Biochemist: The target is a ligand-binding SRPBCC domain-containing protein from Pseudomonas.

Target sequence: MTLHLSFTSTLPAEPECVWRWITDVRSLRAEMHPWLWMSLPKGIRNIEDLSFEPGKPLFTSWLWLFGILPIGTSHLTLQSLTPGTGFVEQSPMTGMRRWRHARRIEVVDGGTRVVDDLTIDPILPAVLVEPFLQLFFGSRHRTLRRRAARQAH

Starting binder: MLPIDFANADDASVDAIVAMAARRLRDLGLDEATLRRKRRAIREVYRALLRIIRASRSGDTRRAREALREFRRALRRVLELAREARRRRQ

The predicted pose of the binder on its target:
């Protein structure tokens, strides 16, 4: 069964700032806190620095629930990255037959809209997966909104 | 360490995963004596997760809800241990 989830926030922040937040590794880890921690190869500071071939796995990340409980791996695979606009990953992942995540930003009146679109075909029970993804991406968007509100002041 | 296959996990697979979690907690500052005492709590998280998966596949909603409650309780215990260990190091 395929799940389609979408998360949208309008942030009172410049698009260039939001783009930096969503591509910077330190910022991404803060965004995912406390739900997940992903291991990354040494020296990666920004997603834009990745040299990738669309559809080819780049590296394997370990996924740690609450930073302490290993729950699997993700083989990060970018389909596209358009600087200043968005990216699409479709990564082989433990517990999923398919994991596709598209994140984009849009310039709007009053700031920047961030959209996360998920297309998920889980192996794990949907009763676990869907509530977790709602909480996880909800938390990620709350973190972005809080950061934008702080900088607007 | 091998990828986690929760659909086909056995006791040896769970023990390997528990060892990974225990090592992570040690790296975060939990002492070895506490880790030894609390391996059971960590193991209970994964055993409860397996029960959820198995009950869901069999269509047994009562057992799936029971296993979910067990999972949440076990997870809370592990997280409390991690917080307690950090406070003692401070």
């Amino acid at each position: 069964m395929t799940l389609h989830l979408s998360f949208t926030s309008t942030l009172p922040a410049e698009p260039e700032c939001v783009w930096r937040w969503i591509t910077d590794v330190r910022s991404l880890r803060a965004e995912m806190h406390p739900w997940l921690w992903m291991s990354l190869p040494k020296g990666i500071r920004n997603i834009e620095d990745l040299s990738f071939e669309p559809g080819k796995p780049l590296f394997t990340s370990w996924l740690w629930l609450f930073g302490i409980l290993p729950i699997g791996t993700s083989h990060l695979t970018l389909q596209s990255l358009t600087p200043g606009t968005g990216f699409v990953e479709q990564s082989p992942m433990t517990g999923m037959r398919r994991w596709r995540h598209a994140r984009r930003i849009e310039v709007v009146d009053g700031g920047t809209r961030v959209v996360d679109d998920l297309t998920i075909d889980p192996i794990l029970p949907a009763v676990l997966v869907e509530p977790f993804l709602q909480l996880f991406f909800g938390s990620r968007h709350r973190t972005l909104r809080r950061r934008a509100a702080r900088q607007a002041h | 360490m091998l990828p986690i296959d929760f659909a086909n996990a056995d006791d040896a697979s769970v023990d390997a995963i528990v060892a990974m979690a225990a090592r992570r907690l040690r790296d975060l500052g939990l002492d070895e004596a506490t880790l030894r005492r609390k391996r059971r709590a960590i193991r209970e998280v994964y055993r409860a997760l397996l029960r959820i998966i198995r009950a869901s596949r069999s269509g047994d909603t009562r057992r799936a809800r029971e296993a979910l409650r067990e999972f949440r309780r076990a997870l809370r215990r592990v997280l409390e241990l991690a917080r307690e260990a950090r406070r003692r190091r401070q």

Structural biologist: All the structures and outcomes here are computed predictions, not measurements.

Biochemist: Binder Ile53, in helix 2, rests against the target's Leu124 and Pro125. Should I53T bind better or worse than the starting design?

Structural biologist: Worse, by the prediction. The mutant cannot be placed reliably on the target. Threonine is smaller and more polar, so it probably covers this greasy loop less well.

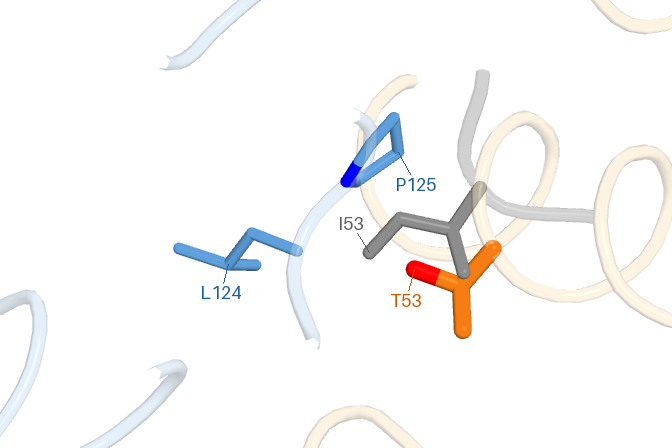
I53T beside target Leu124 and Pro125, with the old side chain gray, the new one orange and target residues blue. Dashes in these pictures mark polar contacts in a single prediction; some don't hold up in repeat predictions, and the text doesn't count them.

Biochemist: Binder Ser56, a turn further along, touches target Pro125. What is the outcome of S56H?

Structural biologist: No meaningful shift in predicted binding, so we keep serine. Histidine meets the same proline, which suggests room for a larger residue but little reward for it.

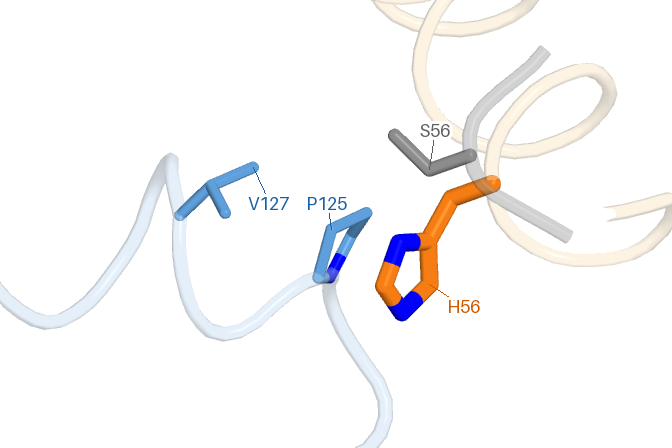
S56H near target Pro125 and Val127.

Biochemist: Binder Ala85, in helix 3, has no consistent target contact. Suppose I say A85V impairs recognition. True?

Structural biologist: Not true; predicted recognition improves, and this becomes the best design so far. Valine makes no consistent contact either. Elsewhere, binder Ile4 gains target Pro70 and binder Val78 gains target Leu69, while binder Met20 loses target Trp64. The benefit seems indirect, perhaps from a change in how the binder sits.

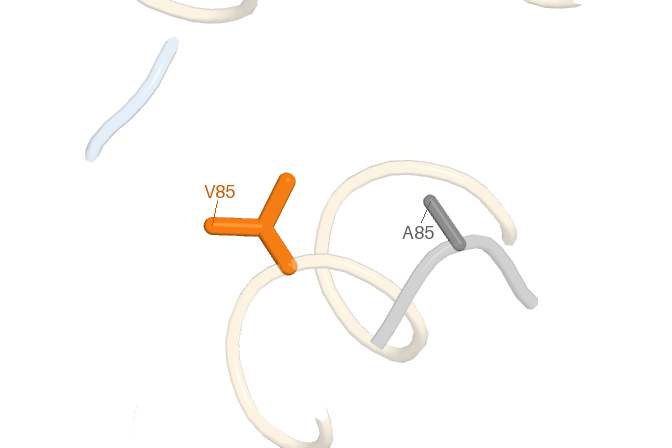
A85V, with the old binder laid onto the new pose and no target residue close enough to draw.

Biochemist: Phe6, in the binder's opening loop, lies against target Thr94 and Leu124. How does F6L compare in affinity with the best design so far?

Structural biologist: It falls short in the prediction. Leucine gives up both partners and touches target Ile71 instead. The broad aromatic ring probably fills this space better.

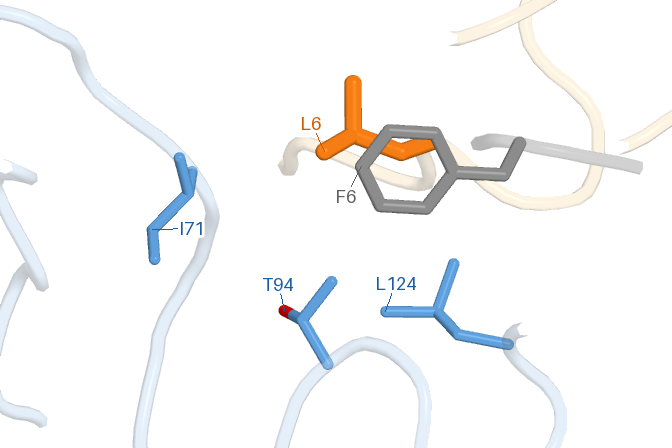
F6L with target Ile71, Thr94 and Leu124.

Biochemist: Binder Ile52, in helix 2, contacts target Pro125 and Leu128. Would I52M be a better or worse one to order?

Structural biologist: Far worse; predicted binding drops sharply. Methionine keeps only Leu128, although binder Met20 regains target Trp64. A flexible, unbranched chain may fit this hydrophobic spot less snugly than a branched one.

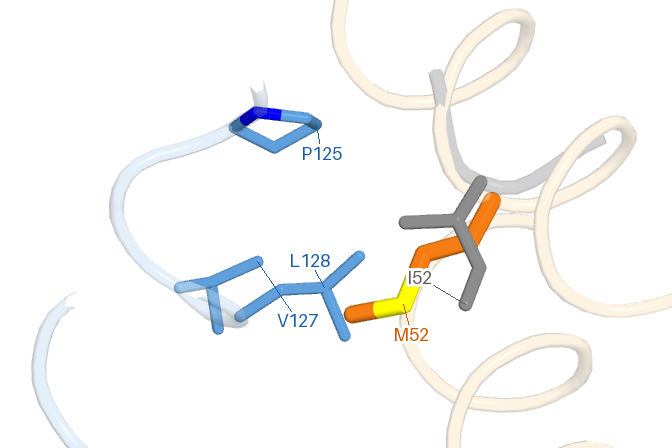
I52M with target Pro125, Val127 and Leu128.

Biochemist: Binder Ile17, in helix 1, just grazes target Pro70. What does I17V do to binding?

Structural biologist: A reduction is predicted. Valine actually sits more firmly against Pro70, and binder Leu49 gains target Leu128, but binder Ile4 loses Pro70. These mixed changes don't clearly explain the decline.

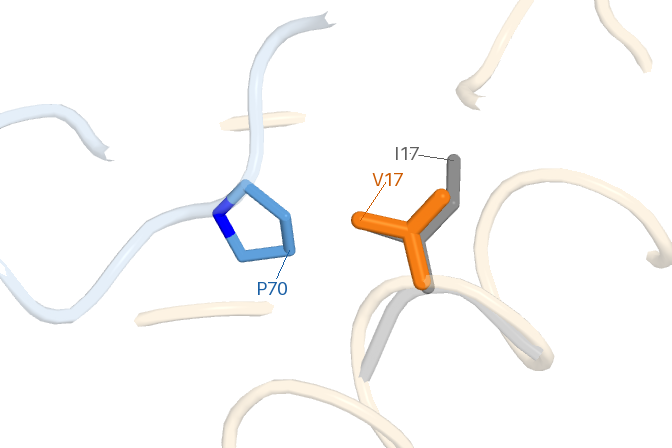
I17V beside target Pro70.

Biochemist: Back to binder Ile53, on target Leu124 and Pro125. Is it true that I53A impairs recognition?

Structural biologist: True, and severely, according to the prediction. No dependable binding arrangement emerges. Alanine removes more of the side chain than threonine and fares worse, suggesting that hydrophobic bulk matters here in this design.

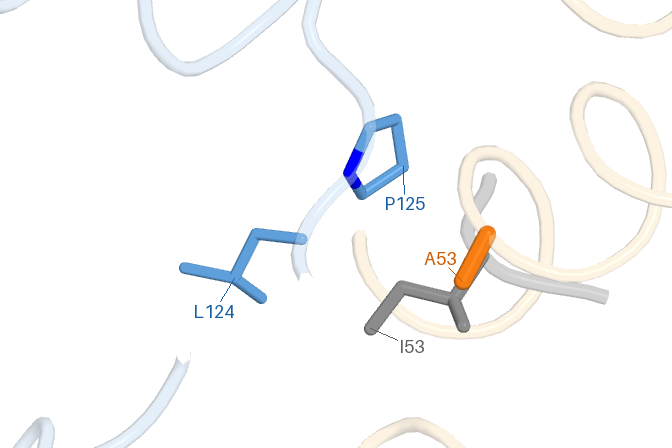
I53A beside target Leu124 and Pro125.

Biochemist: Binder Phe6 still lies against target Thr94 and Leu124. How does F6M measure up to the best design so far?

Structural biologist: Its predicted affinity falls far short. Methionine finds no lasting partner, and new contacts from binder Met20 to target Trp64 and binder Arg24 to target Gly67 don't compensate. Hydrophobicity alone seems insufficient; the ring's rigid shape probably counts.

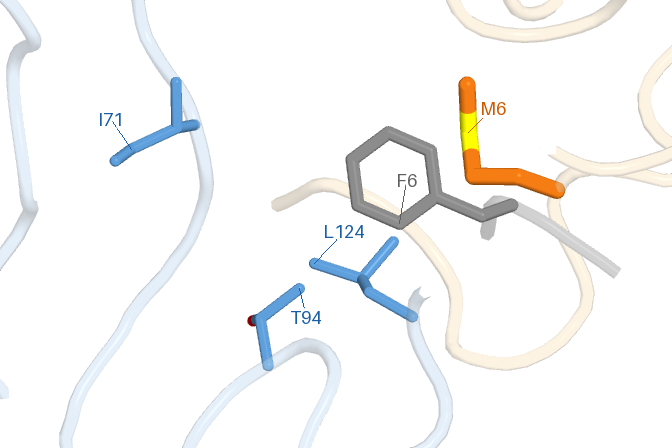
F6M with target Ile71, Thr94 and Leu124.

Biochemist: Binder Leu79, in helix 3, leans on target Phe66. Does L79R bind better or worse?

Structural biologist: Better; predicted binding improves, and we carry it forward with Val85. Arginine keeps Phe66 and also reaches target Trp35. Its long chain and flat, positively charged tip suit aromatic rings, which may explain the gain. Binder Ala82 also picks up target Ile68, while binder Phe6 loses target Leu124.

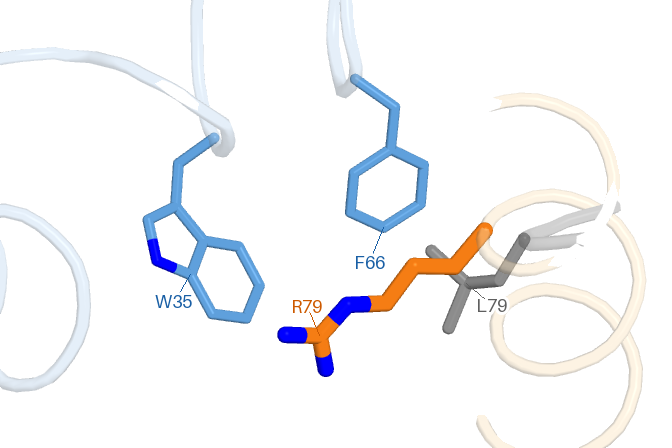
L79R with target Trp35 and Phe66.

Biochemist: Ile4, in the binder's opening loop, touches target Trp62, Pro70 and Ile71. What comes of I4F?

Structural biologist: No real change in predicted binding, so isoleucine stays. Phenylalanine keeps those partners and adds target Gly72. Isoleucine apparently covers the useful part of this strand surface already.

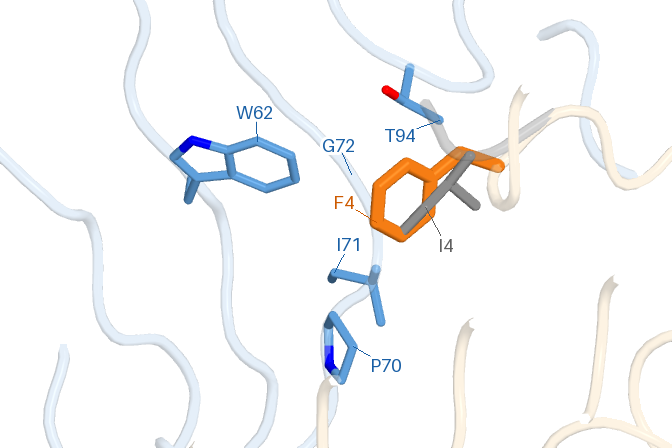
I4F with target Trp62, Pro70, Ile71, Gly72 and Thr94.

Biochemist: The next mutant combines F6V, R24N and I42E. Binder Phe6 now touches target Ile71 and Thr94. Binder Arg24, in helix 1, lies on target Trp64 and hydrogen-bonds to the backbone of target Gly67. Binder Ile42, in helix 2, brushes target Leu69. Would these swaps impair recognition?

Structural biologist: Yes, predicted recognition is greatly impaired. Val6 and Asn24 hold no consistent contacts, and Glu42 only skims target Ile68. The binder shifts, its Met1 leaving target Trp62 and its Ile4 leaving target Pro70 and Ile71. Losing the ring, losing the hydrogen bond and putting a charge near hydrophobic residues could each contribute, but we can't separate them.

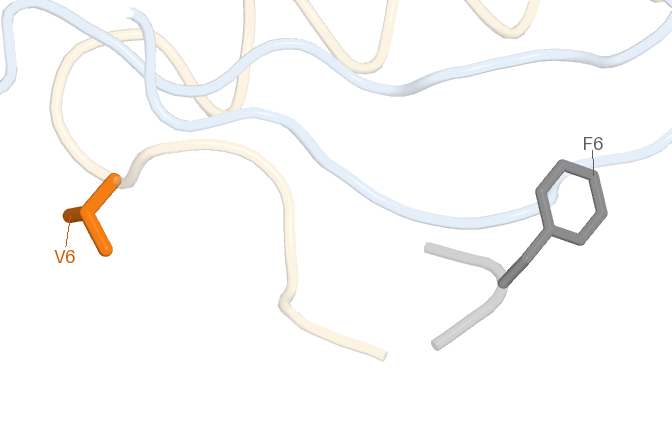
F6V, with the old binder laid onto the new pose and no target residue near enough to show.

Biochemist: Now A41D, I52L and S56D, all in the binder's helix 2. Ala41 has no regular partner, Ile52 touches target Pro125 and Leu128, and Ser56 touches Pro125. How does this mutant compare in affinity?

Structural biologist: It is predicted to outperform the best design so far, so all three swaps are kept. Asp41 stays clear of the target, Leu52 contacts only Leu128, and Asp56 still meets Pro125. The contacts don't explain the gain, and no single swap can take the credit. Leucine gives up Pro125 just as methionine did, so that loss alone is unlikely to explain methionine's poor result.

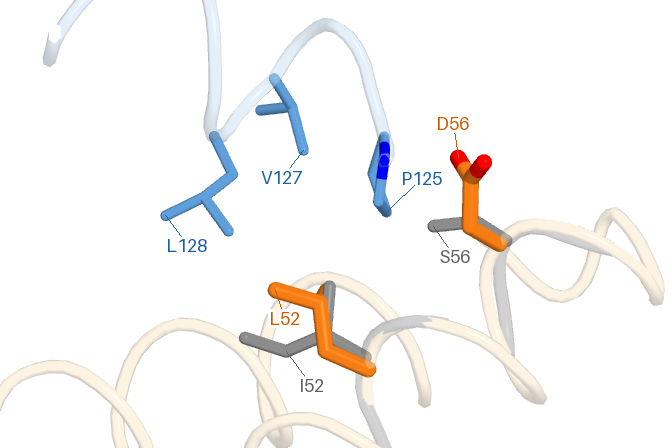
I52L and S56D with target Pro125, Val127 and Leu128.

Biochemist: Consider I4F, I17V and I53T together. Binder Ile4 touches target Trp62, Pro70 and Ile71, binder Ile17 rests on Pro70, and binder Ile53 covers target Leu124 and Pro125. Better or worse?

Structural biologist: Neither; predicted binding is about the same, and none is adopted. Phe4 adds target Gly72 and Thr94, Val17 keeps Pro70, and Thr53 keeps only Pro125. Binder Leu52 reaches Pro125, and binder Arg24 trades target Trp37 for Ile68. I17V and I53T each hurt alone in earlier designs, so their cost seems to depend on context. The wider reach of Phe4 or the swaps adopted since may cushion them.

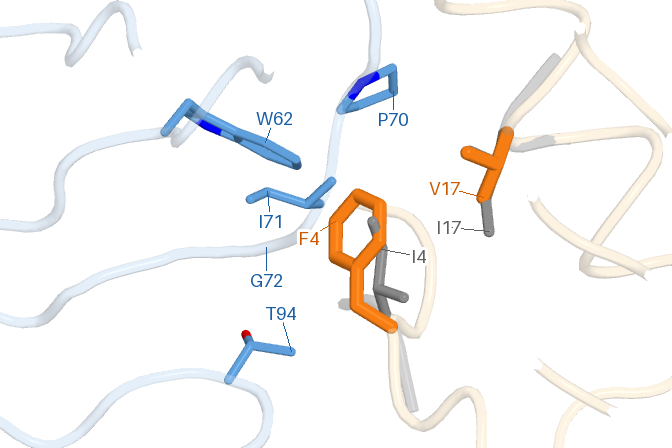
I4F and I17V with target Trp62, Pro70, Ile71, Gly72 and Thr94.

Biochemist: Binder Tyr46, in helix 2, sits against target Leu69 and hydrogen-bonds to the backbone of target Pro70. What is the outcome of Y46W?

Structural biologist: A reduction in predicted binding. Tryptophan keeps Leu69 and adds target Ile71, but the hydrogen bond goes. Binder Ile4, Arg24 and Ile53 lose target Trp62, Trp37 and Leu124 respectively, although binder Leu81 gains target Ile68. Tyrosine's hydroxyl probably anchors the helix to this strand, and the bulkier ring may also disturb the fit.

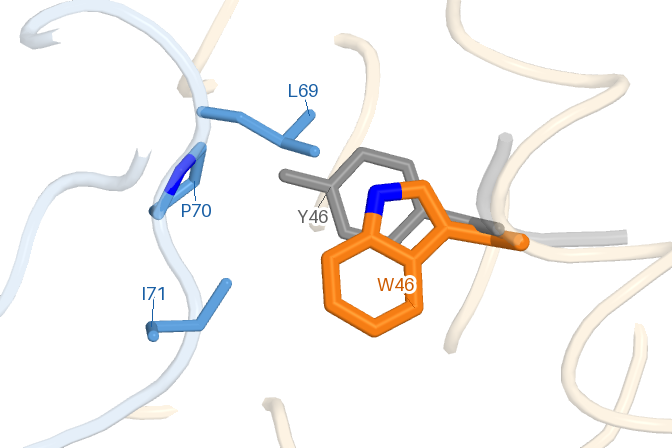
Y46W with target Leu69, Pro70 and Ile71.

Biochemist: Binder Ile4 still contacts target Trp62, Pro70 and Ile71. Would I4F alone impair recognition in the current design?

Structural biologist: No, predicted recognition stays steady, and we retain isoleucine. The ring again adds target Gly72 to the existing partners. Either large hydrophobic side chain seems to serve.

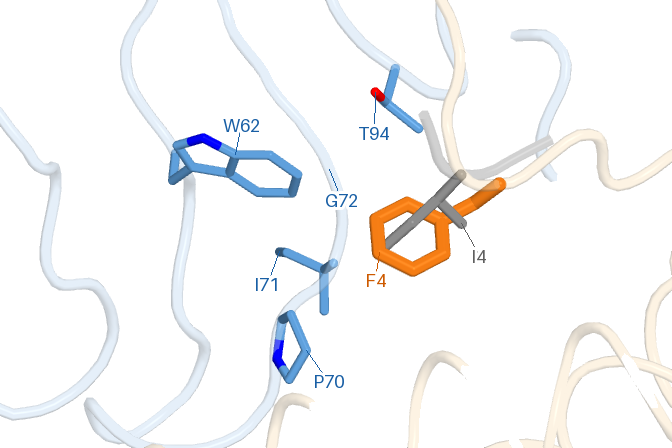
I4F against target Trp62, Pro70, Ile71, Gly72 and Thr94.

Biochemist: Binder Val78, in helix 3, touches target Ile68 and Leu69. How does V78A compare with the best design so far?

Structural biologist: It matches it closely in predicted affinity, so valine remains. Alanine contacts target Phe66 instead, while binder Arg24 and Leu81 pick up Ile68. Those other residues may make up for the smaller side chain.

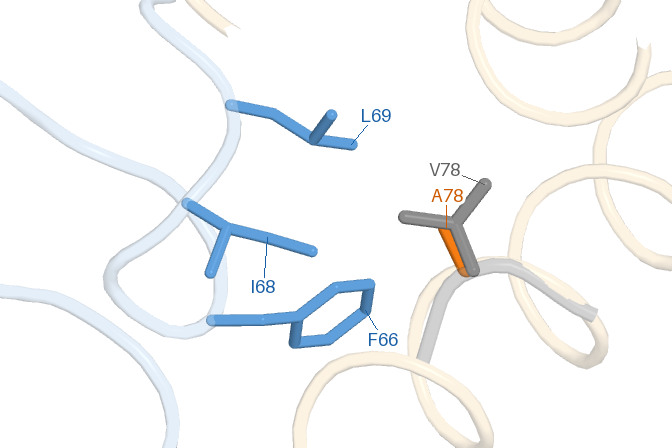
V78A with target Phe66, Ile68 and Leu69.

Biochemist: Take M20L, L25I and Y46I. In the binder's helix 1, Met20 touches target Trp62 and Pro70, and Leu25 touches target Ile68. Binder Tyr46 has its contact with target Leu69 and its hydrogen bond to Pro70. Does the mutant bind better or worse?

Structural biologist: Far worse, by the prediction, so it is set aside. Leu20 keeps only Pro70, Ile25 loses its hold, and Ile46 touches Leu69 without the hydrogen bond. Binder Arg24 loses target Trp37 and binder Val78 loses Leu69, though binder Leu81 gains Ile68. The missing hydrogen bond echoes Y46W, but any of the three swaps could contribute.

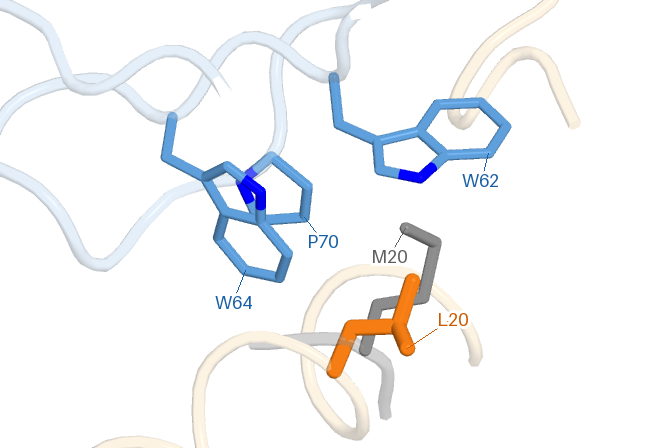
M20L with target Trp62, Trp64 and Pro70.

Biochemist: Which design comes out best overall?

Structural biologist: The one carrying A41D, I52L, S56D, L79R and A85V. It is predicted to bind far better than the start, with a confidently modelled interface.

Final binder: MLPIDFANADDASVDAIVAMAARRLRDLGLDEATLRRKRRDIREVYRALLRLIRADRSGDTRRAREALREFRRALRRVRELAREVRRRRQ

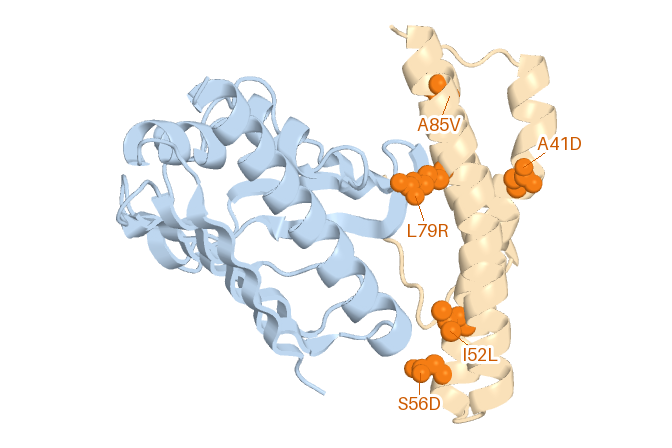
The whole final complex, with the target pale blue, the binder pale orange and the side chains that differ from the start as orange spheres.

Biochemist: What does this target want from a binder?

Structural biologist: The predictions favor broad hydrophobic coverage with a few well-placed polar groups. The target's strands from Trp62 to Ile71 are covered by binder Met1, Ile4, Phe6, Ile17, Met20, Leu25, Val45 and Val78. Position 6 prefers its aromatic ring, while position 4 accepts isoleucine or phenylalanine and position 78 tolerates alanine. Binder Tyr46 and Arg24 hydrogen-bond to the target backbone at Pro70 and Gly67, and both look worth preserving, though Arg24 is never changed alone.

The target's stretch from Leu124 to Leu128 favors branched hydrophobic residues at binder positions 52 and 53, backed by binder Leu68 and Phe71, while position 56 accepts varied polar residues. Target Trp35 and Phe66 favor arginine over leucine at binder position 79, and valine at 85 appears to help indirectly.

The predictions argue against methionine at binder positions 6 or 52, leucine at 6, tryptophan at 46, and shrinking Ile17 or Ile53 alone. They also give no reason to add bulk merely to touch more of the target.